The site on this target, a clostridial rubredoxin, posed a mixed chemical problem. Its helical face set small alanines and greasy side chains beside glutamates, lysine and arginine, so a binder had to cover nonpolar surface without stranding charges away from water.

Target sequence: MWKCTVCGYVHDGDEAPERCPKCGVPKEKFERLPEEKANPIERSRFTNQLLAALMGYAEELEAIADEGLEDNLDPGCKGVFTYVKRFAREMGQMAKAEIQAHIQKGKWG

Starting binder, a 92-residue minibinder: ASIVEILDALISENNELLRRFVRTGDEAIKEEFKGKLRQYYQLMNRTPEQIERFLETPQMKEFFRIAKEAGNNPQALRELQRLLIEFLRTPA

The two are predicted to dock like this:
């Protein structure tokens, strides 16, 4: 596993690429990651995808709740959509906070 | 902008483009959605080769067919929601 020292792009493999596909710097600008740094990156990839998915679902749930509150059929529906809007907003913010923590702890790449 | 801010913006733009495609069936909006989806997967460290392979799958083609129908068909809308969950569970 290799990391671009200029832009932070992570390359999987035994060799650094001839050029960084993100920023275009040459192979010499890559550093090999020791196992202590590579393992947290690889282990976190699936979880990070699930957290990003929760950000997307949170936005869609909030949109559904807003449509339901606008429709305003009855007090029971108002209760449901009020709950969903708050829950979805909290879920999205929790997912964002966790991804940010992963990036700061070297669990991203 | 931070990685989280870029990710959040891409997710919001993709959700909006999908809603517009469902409403209009506009093929230009579909291509714009694919462009944003490429940026999303690049941020999630997928190679261009992996991304193009995913976009050309029968499942992805079926997703766009169902999305185009979902504006006029409640059953297609439910199937679209199921496919969105399925795609997020199979990242590689």
């Amino acid at each position: 596993m290799w990391k671009c020292t200029v832009c932070g792009y992570v390359h999987d493999g035994d060799e650094a690429p001839e050029r960084c596909p993100k920023c275009g710097v040459p192979k010499e600008k890559f550093e090999r990651l020791p196992e202590e740094k590579a393992n947290p990156i690889e282990r976190s990839r699936f979880t990070n995808q699930l957290l990003a998915a929760l950000m997307g679902y949170a936005e869609e749930l909030e949109a559904i709740a807003d449509e339901g509150l606008e429709d305003n059929l009855d007090p029971g529906c108002k209760g449901v959509f009020t709950y969903v809007k708050r829950f979805a907003r909290e879920m999205g913010q929790m997912a964002k906070a966790e991804i940010q923590a992963h990036i700061q702890k070297g669990k991203w790449g | 902008a931070s990685i989280v801010e870029i990710l959040d913006a891409l997710i919001s733009e993709n959700n909006e483009l999908l809603r517009r495609f469902v409403r209009t069936g506009d093929e230009a909006i579909k291509e714009e959605f694919k462009g944003k989806l490429r940026q999303y997967y690049q941020l999630m460290n997928r190679t261009p080769e992996q991304i193009e392979r995913f976009l050309e799958t029968p499942q992805m083609k079926e997703f766009f067919r169902i999305a185009k129908e979902a504006g006029n068909n409640p059953q297609a809308l439910r199937e679209l929601q199921r496919l969105l969950i399925e795609f997020l569970r199979t990242p590689a």

All structures, and the effect of every sequence change, were inferred by computation rather than measured. Each design carried substitutions in the binder and was compared with the incumbent, the best design up to that point.

## Design 1: position 15

Computationally, the binder carrying lysine in place of Asn15 bound less well than the incumbent. Asn15, on helix 1, had hydrogen-bonded to target Glu59 and Glu60, whereas the variant had no reliable pose. Lysine offered complementary charge, but perhaps a short amide fitted the space better.

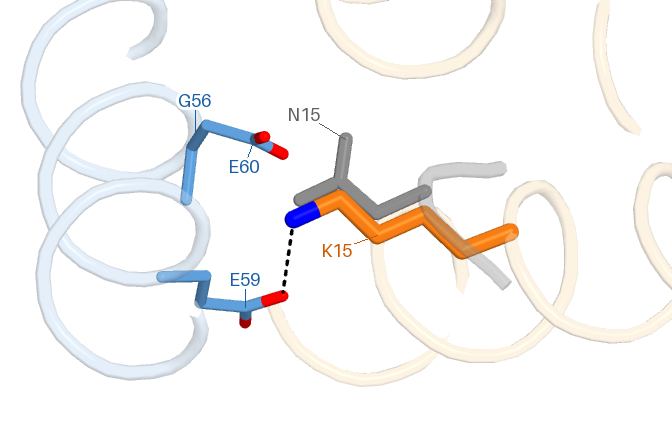
Lysine in place of Asn15 near target Gly56, Glu59 and Glu60, with the old side chain gray, the new orange and target residues blue. These views use one predicted model apiece and draw its polar contacts as dashes; a bond that most other predictions lack is treated as absent in the text.

## Design 2: position 40

Asparagine in place of Tyr40 pushed predicted binding downward. The helix 2 tyrosine had rested on target Ala52, and without it no dependable complex emerged. A small polar group probably could not cover the alanine as a ring did.

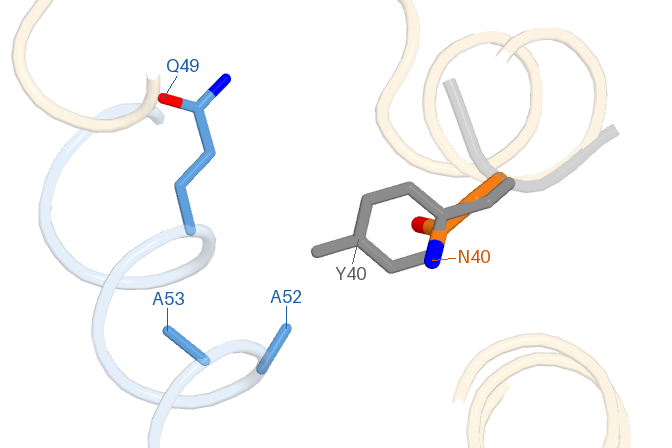
Asparagine in place of Tyr40, with target Gln49, Ala52 and Ala53.

## Design 3: position 88

Lysine in place of Leu88 left predicted binding about flat. Leucine, on helix 5, had touched target Ala53; lysine touched both Ala53 and Tyr57. Its hydrocarbon stem may have stood in for leucine, but it was not kept.

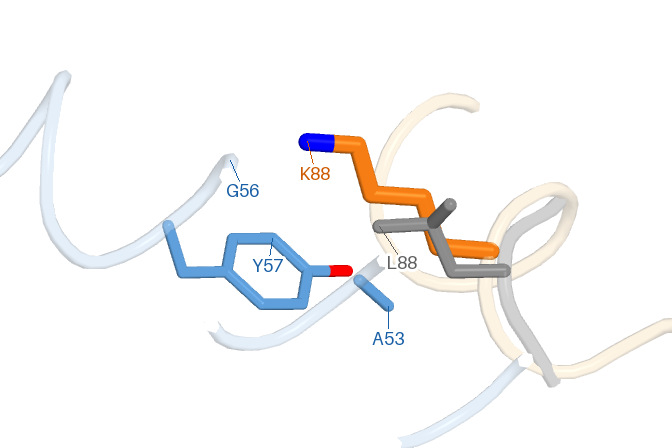
Lysine in place of Leu88, with target Ala53, Gly56 and Tyr57.

## Design 4: position 41

The computed verdict on leucine in place of Tyr41 was stabilizing for binding, and this design became the incumbent. Neither residue at this helix 2 position made lasting contact with the target, suggesting an indirect effect. Binder Arg19 gained a salt bridge to target Glu59, Asn73 a hydrogen bond to Glu60, and Leu77 packing against Tyr57. Meanwhile, binder Leu7 left target Met55, and Ser12 and Asn15 lost hydrogen bonds to Glu59 and Glu60, respectively.

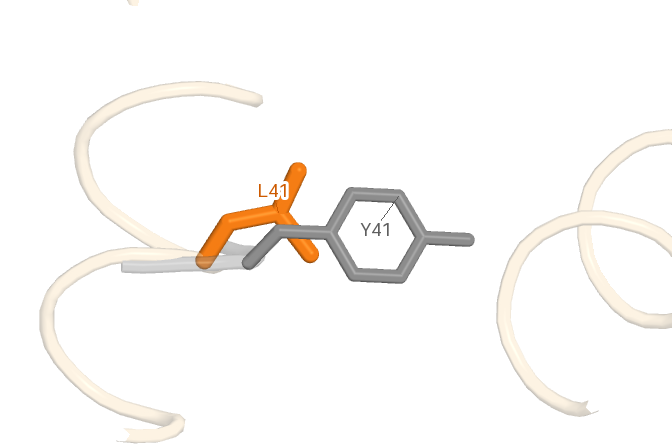
Leucine in place of Tyr41, with no target residue close enough to draw.

## Design 5: position 45

With glycine in place of Asn45, the modelled binder appeared to bind far less tightly. This loop asparagine had touched target Tyr9, Val10 and Gly109 and hydrogen-bonded to the Val10 backbone. Glycine had no side chain to do that work, which may explain why the pose became uncertain.

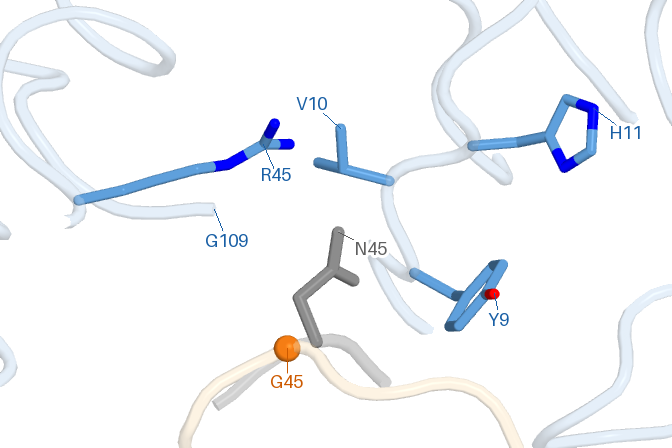
Glycine in place of Asn45, with target Tyr9, Val10 and Gly109.

## Design 6: position 88

Computationally, phenylalanine in place of Leu88 compared unfavorably with the incumbent. Leucine now lay against target Gln49, with a backbone hydrogen bond to it; the variant had no convincing pose. The rigid ring may have fitted these surroundings poorly.

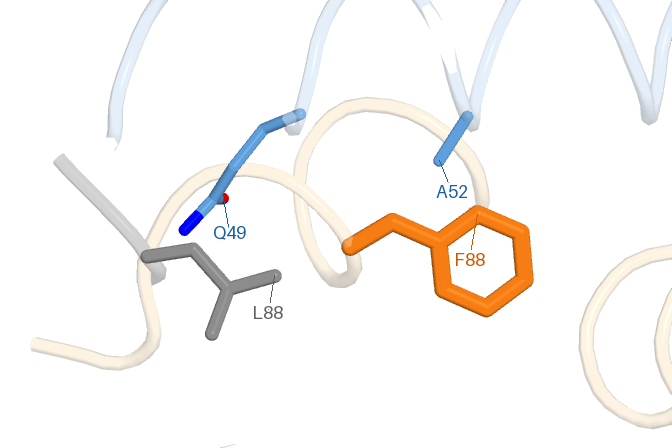
Phenylalanine in place of Leu88, laid onto the earlier pose, with target Gln49 and Ala52.

## Design 7: position 43

Methionine in place of Leu43 drove predicted binding sharply downward. Leu43, on helix 2, had only grazed target Trp108, yet the variant lacked a reliable pose. So marginal a contact did not explain the loss.

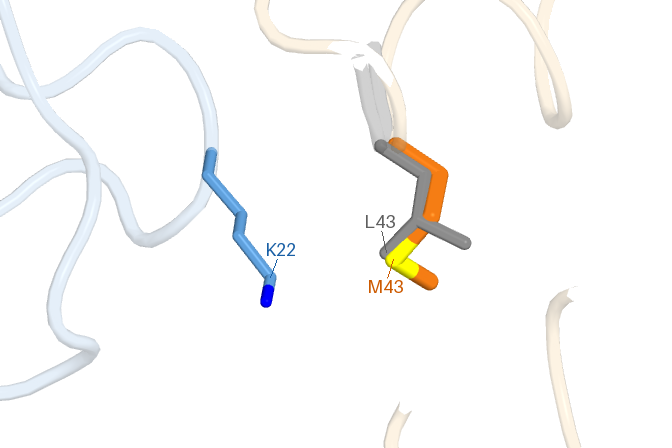
Methionine in place of Leu43, with target Lys22.

## Design 8: positions 19 and 48

Proline in place of Arg19, with methionine in place of Pro48, left predicted binding far down. Arg19 had formed salt bridges with target Glu59 and Glu60, while Pro48, on helix 3, had brushed target Pro21. No trustworthy pose remained. Proline removed a charge and could have bent helix 1, but neither substitution was tested alone.

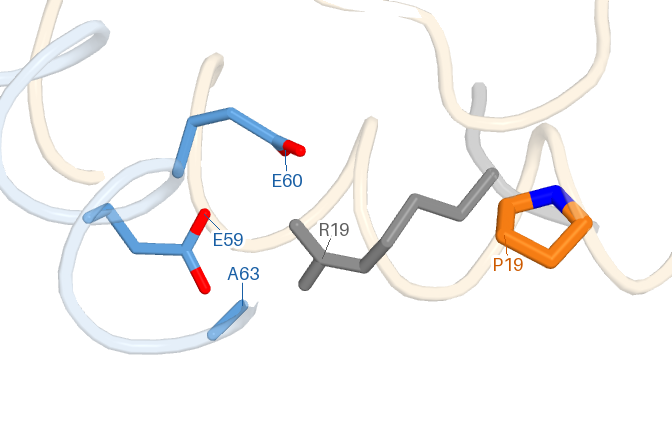
Proline in place of Arg19, laid onto the earlier pose, with target Glu59, Glu60 and Ala63.

## Design 9: positions 45 and 89

Glycine in place of Asn45, with glutamine in place of Arg89, was computed to be strongly destabilizing for binding. Asn45 had met target Tyr9, Val10 and Gly109, and Arg89, on helix 5, had lain against target Phe46. The variant's placement was uncertain. Glycine alone had already been very costly, so glutamine's share was unknown.

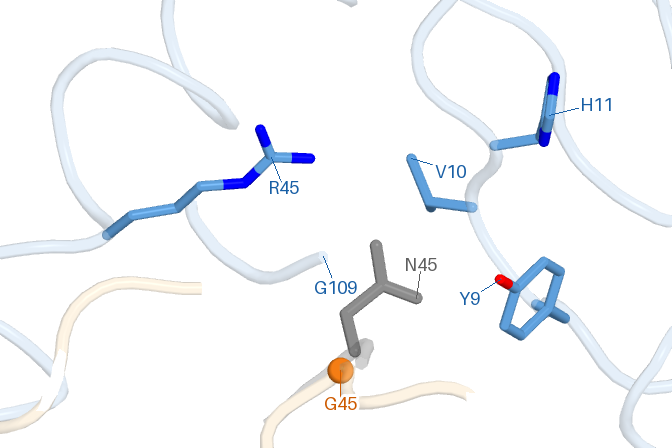
Glycine in place of Asn45, with target Tyr9, Val10, Arg45 and Gly109.

## Design 10: positions 84 and 88

With methionine in place of Leu84 and phenylalanine in place of Leu88, the modelled binder appeared to bind far more tightly and became the incumbent. Met84, on helix 5, only skimmed target Gln49, as leucine had. Phe88 packed against Gln49 without the earlier backbone hydrogen bond. Binder Met44 gained contact with target Asn48, binder Arg46 came near the like-charged target Arg45, and binder Asn45 let go of target Val10.

Phenylalanine alone had hurt, so flexible methionine may have made room for the ring. Methionine was never tested alone, however, and its own contribution remained open.

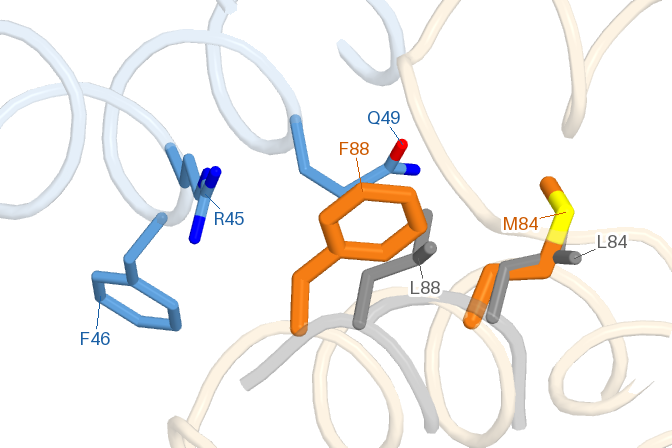
Methionine in place of Leu84 and phenylalanine in place of Leu88, with target Arg45, Phe46 and Gln49.

## Design 11: position 88

Computationally, the binder carrying tyrosine in place of Phe88 bound far less well than the incumbent. Phenylalanine's packing against target Gln49 gave way to an uncertain pose. The added hydroxyl may have lacked room or a hydrogen-bond partner.

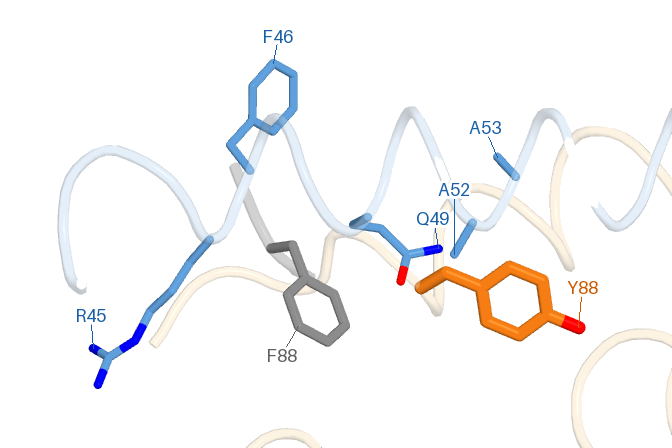
Tyrosine in place of Phe88, laid onto the earlier pose, with target Arg45, Phe46 and Gln49.

## Design 12: position 81

Lysine in place of Gln81 pushed predicted binding steeply downward. Glutamine, on helix 5, had packed against target Ala53 and Tyr57; lysine held no steady contact, and binder Asn73 lost its hydrogen bond to target Glu60. A charge probably suited this uncharged patch poorly.

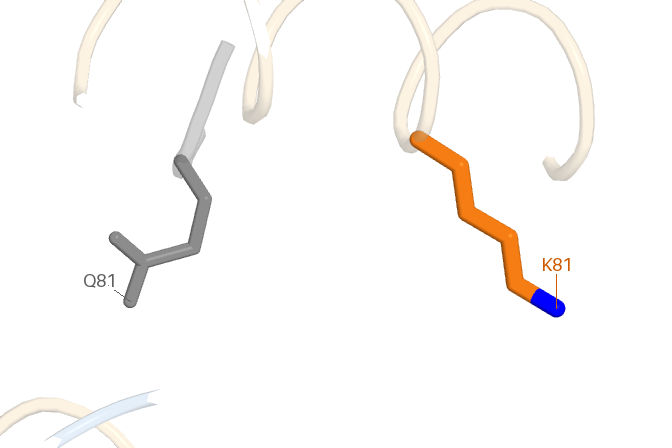
Lysine in place of Gln81, with the old binder laid onto the new pose and no target residue close enough to draw.

## Design 13: position 91

Leucine in place of Pro91 left predicted binding far below the incumbent's. This loop proline had made no persistent target contact, and leucine merely brushed target Gln49. Binder Arg19 lost its salt bridge to target Glu59, while binder Asp8 came near that same negative charge. Proline's rigidity may have helped position the binder.

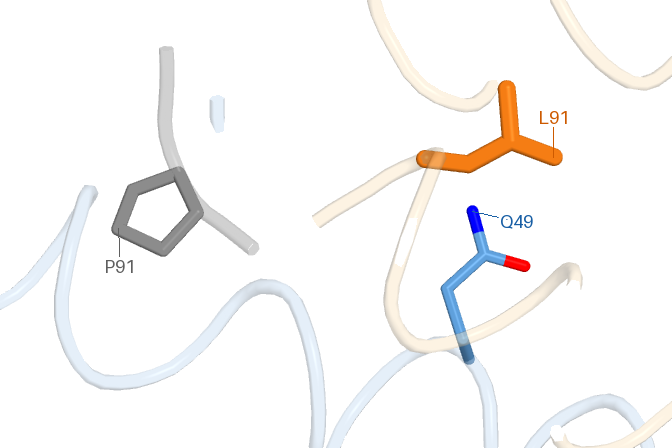
Leucine in place of Pro91, with target Gln49 and the old binder laid onto the new pose.

## Design 14: position 89

Valine in place of Arg89 was computed to be strongly destabilizing for binding. Arginine had reached target Phe46, whereas valine met target Leu50 in a shifted pose. Binder Leu7 traded target Ile99 for Met55, and binder Arg19 lost its bridge to Glu59. Valine was probably too short to replace arginine against the ring.

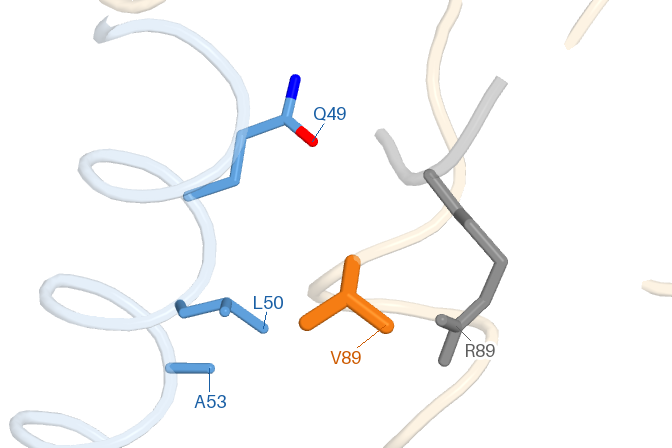
Valine in place of Arg89, with target Gln49, Leu50 and Ala53 and the old binder laid onto the new pose.

## Design 15: position 45

With glycine in place of Asn45, the modelled binder appeared to bind about as tightly, and the incumbent stayed. Asparagine had packed only against target Gly109; glycine lightly touched target Asp12, Arg45 and Gly109. With the Val10 hydrogen bond already gone, there was presumably less to lose than in design 5.

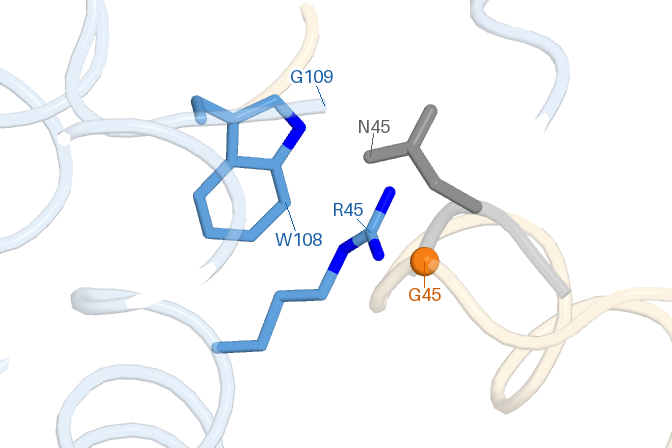
Glycine in place of Asn45, with target Arg45, Trp108 and Gly109.

## Design 16: position 15

Computationally, proline in place of Asn15 compared very unfavorably with the incumbent. Asparagine had hydrogen-bonded to target Glu59 and the Gly56 backbone; proline yielded no dependable pose. It could donate neither bond and probably distorted helix 1.

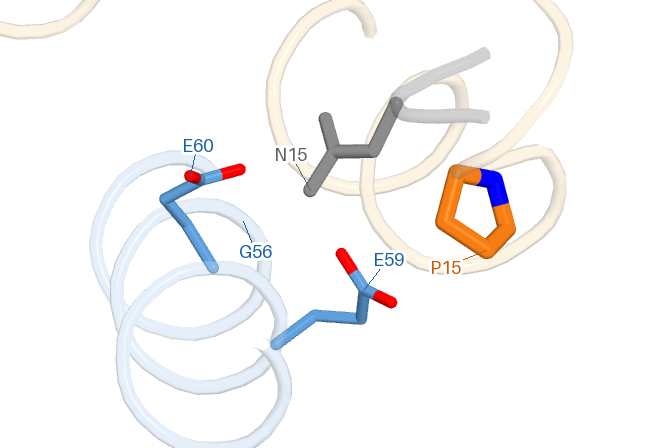
Proline in place of Asn15, laid onto the earlier pose, with target Gly56, Glu59 and Glu60.

## Design 17: position 73

Glutamine in place of Asn73 pushed predicted binding upward, making this design the incumbent. On helix 5, glutamine retained asparagine's hydrogen bond to target Glu60 and also packed against that residue. The extra methylene plausibly added contact while preserving the amide chemistry.

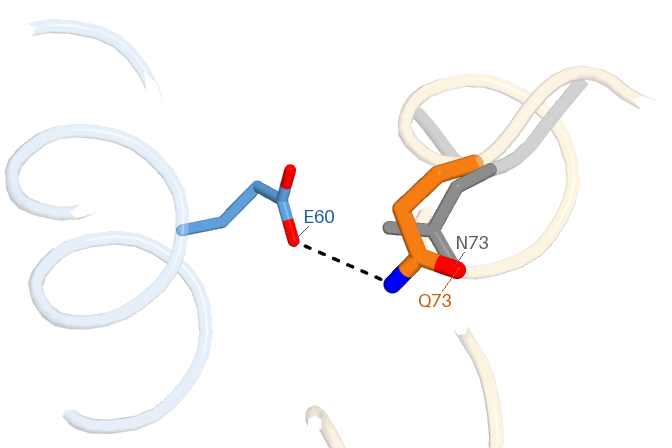
Glutamine in place of Asn73, with target Glu60.

## Design 18: positions 46 and 77

Aspartate in place of Arg46, with arginine in place of Leu77, sent predicted binding far down. Binder Arg46, in a loop, had sat near target Arg45, and Leu77, on helix 5, had packed against target Tyr57 and Glu60. The pose shifted, and neither new residue kept steady contact. Lost leucine packing may have outweighed any relief of charge repulsion, but the two effects were not separated.

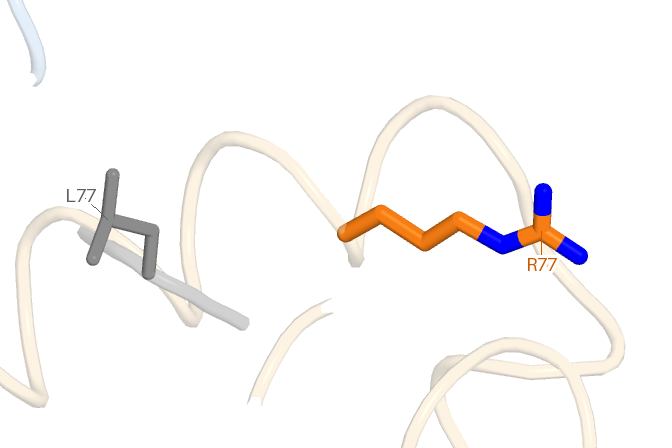
Arginine in place of Leu77, with the old binder laid onto the new pose and no target residue close enough to draw.

## Design 19: position 45

Glycine in place of Asn45 left predicted binding essentially neutral and was not kept. Asparagine's packing against target Trp108 and Gly109 gave way to glancing contacts with Asp12, Arg45 and Gly109. Binder Tyr40 and Phe88 gained packing against target Gln49 and Arg45, respectively, perhaps in compensation.

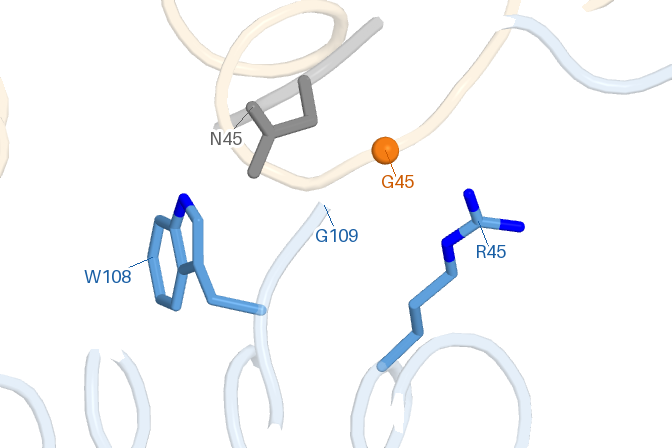
Glycine in place of Asn45, with target Arg45, Trp108 and Gly109.

## The resulting binder

Design 17 was the best overall, carrying Leu41, Gln73, Met84 and Phe88. Its modelled interface was confident, and its predicted binding was far better than the starting binder's.

Final sequence: ASIVEILDALISENNELLRRFVRTGDEAIKEEFKGKLRQYLQLMNRTPEQIERFLETPQMKEFFRIAKEAGNQPQALRELQRLMIEFFRTPA

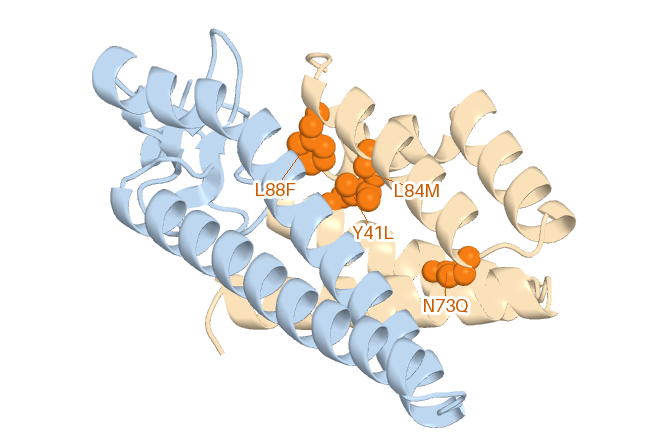
The whole final complex, with the target pale blue, the binder pale orange and side chains that differ from the start as orange spheres.

The predictions favored a nonpolar center with polar partners for the acidic edge. Binder Ile3, Val4, Leu7, Ile11, Tyr40 and Met44 covered target Ala52, Met55, Ile99, Ile103 and Trp108, although of these binder residues only Tyr40 was varied. Target Glu59 and Glu60 were best served by amides at binder positions 15 and 73, alongside Arg19, while binder Asp8 paired with target Lys96.

Along helix 5, the predictions favored uncharged Leu77 and Gln81 over target Tyr57, a long Arg89 against target Phe46, and Phe88 against target Gln49 when accompanied by Met84. Away from firm target contact, they preferred Leu41, Leu43 and Pro91, and Asn45 became dispensable once it no longer held target Val10. They disfavored proline in helix 1, lysine at 15 or 81, a small polar residue at 40, tyrosine at 88 and valine at 89.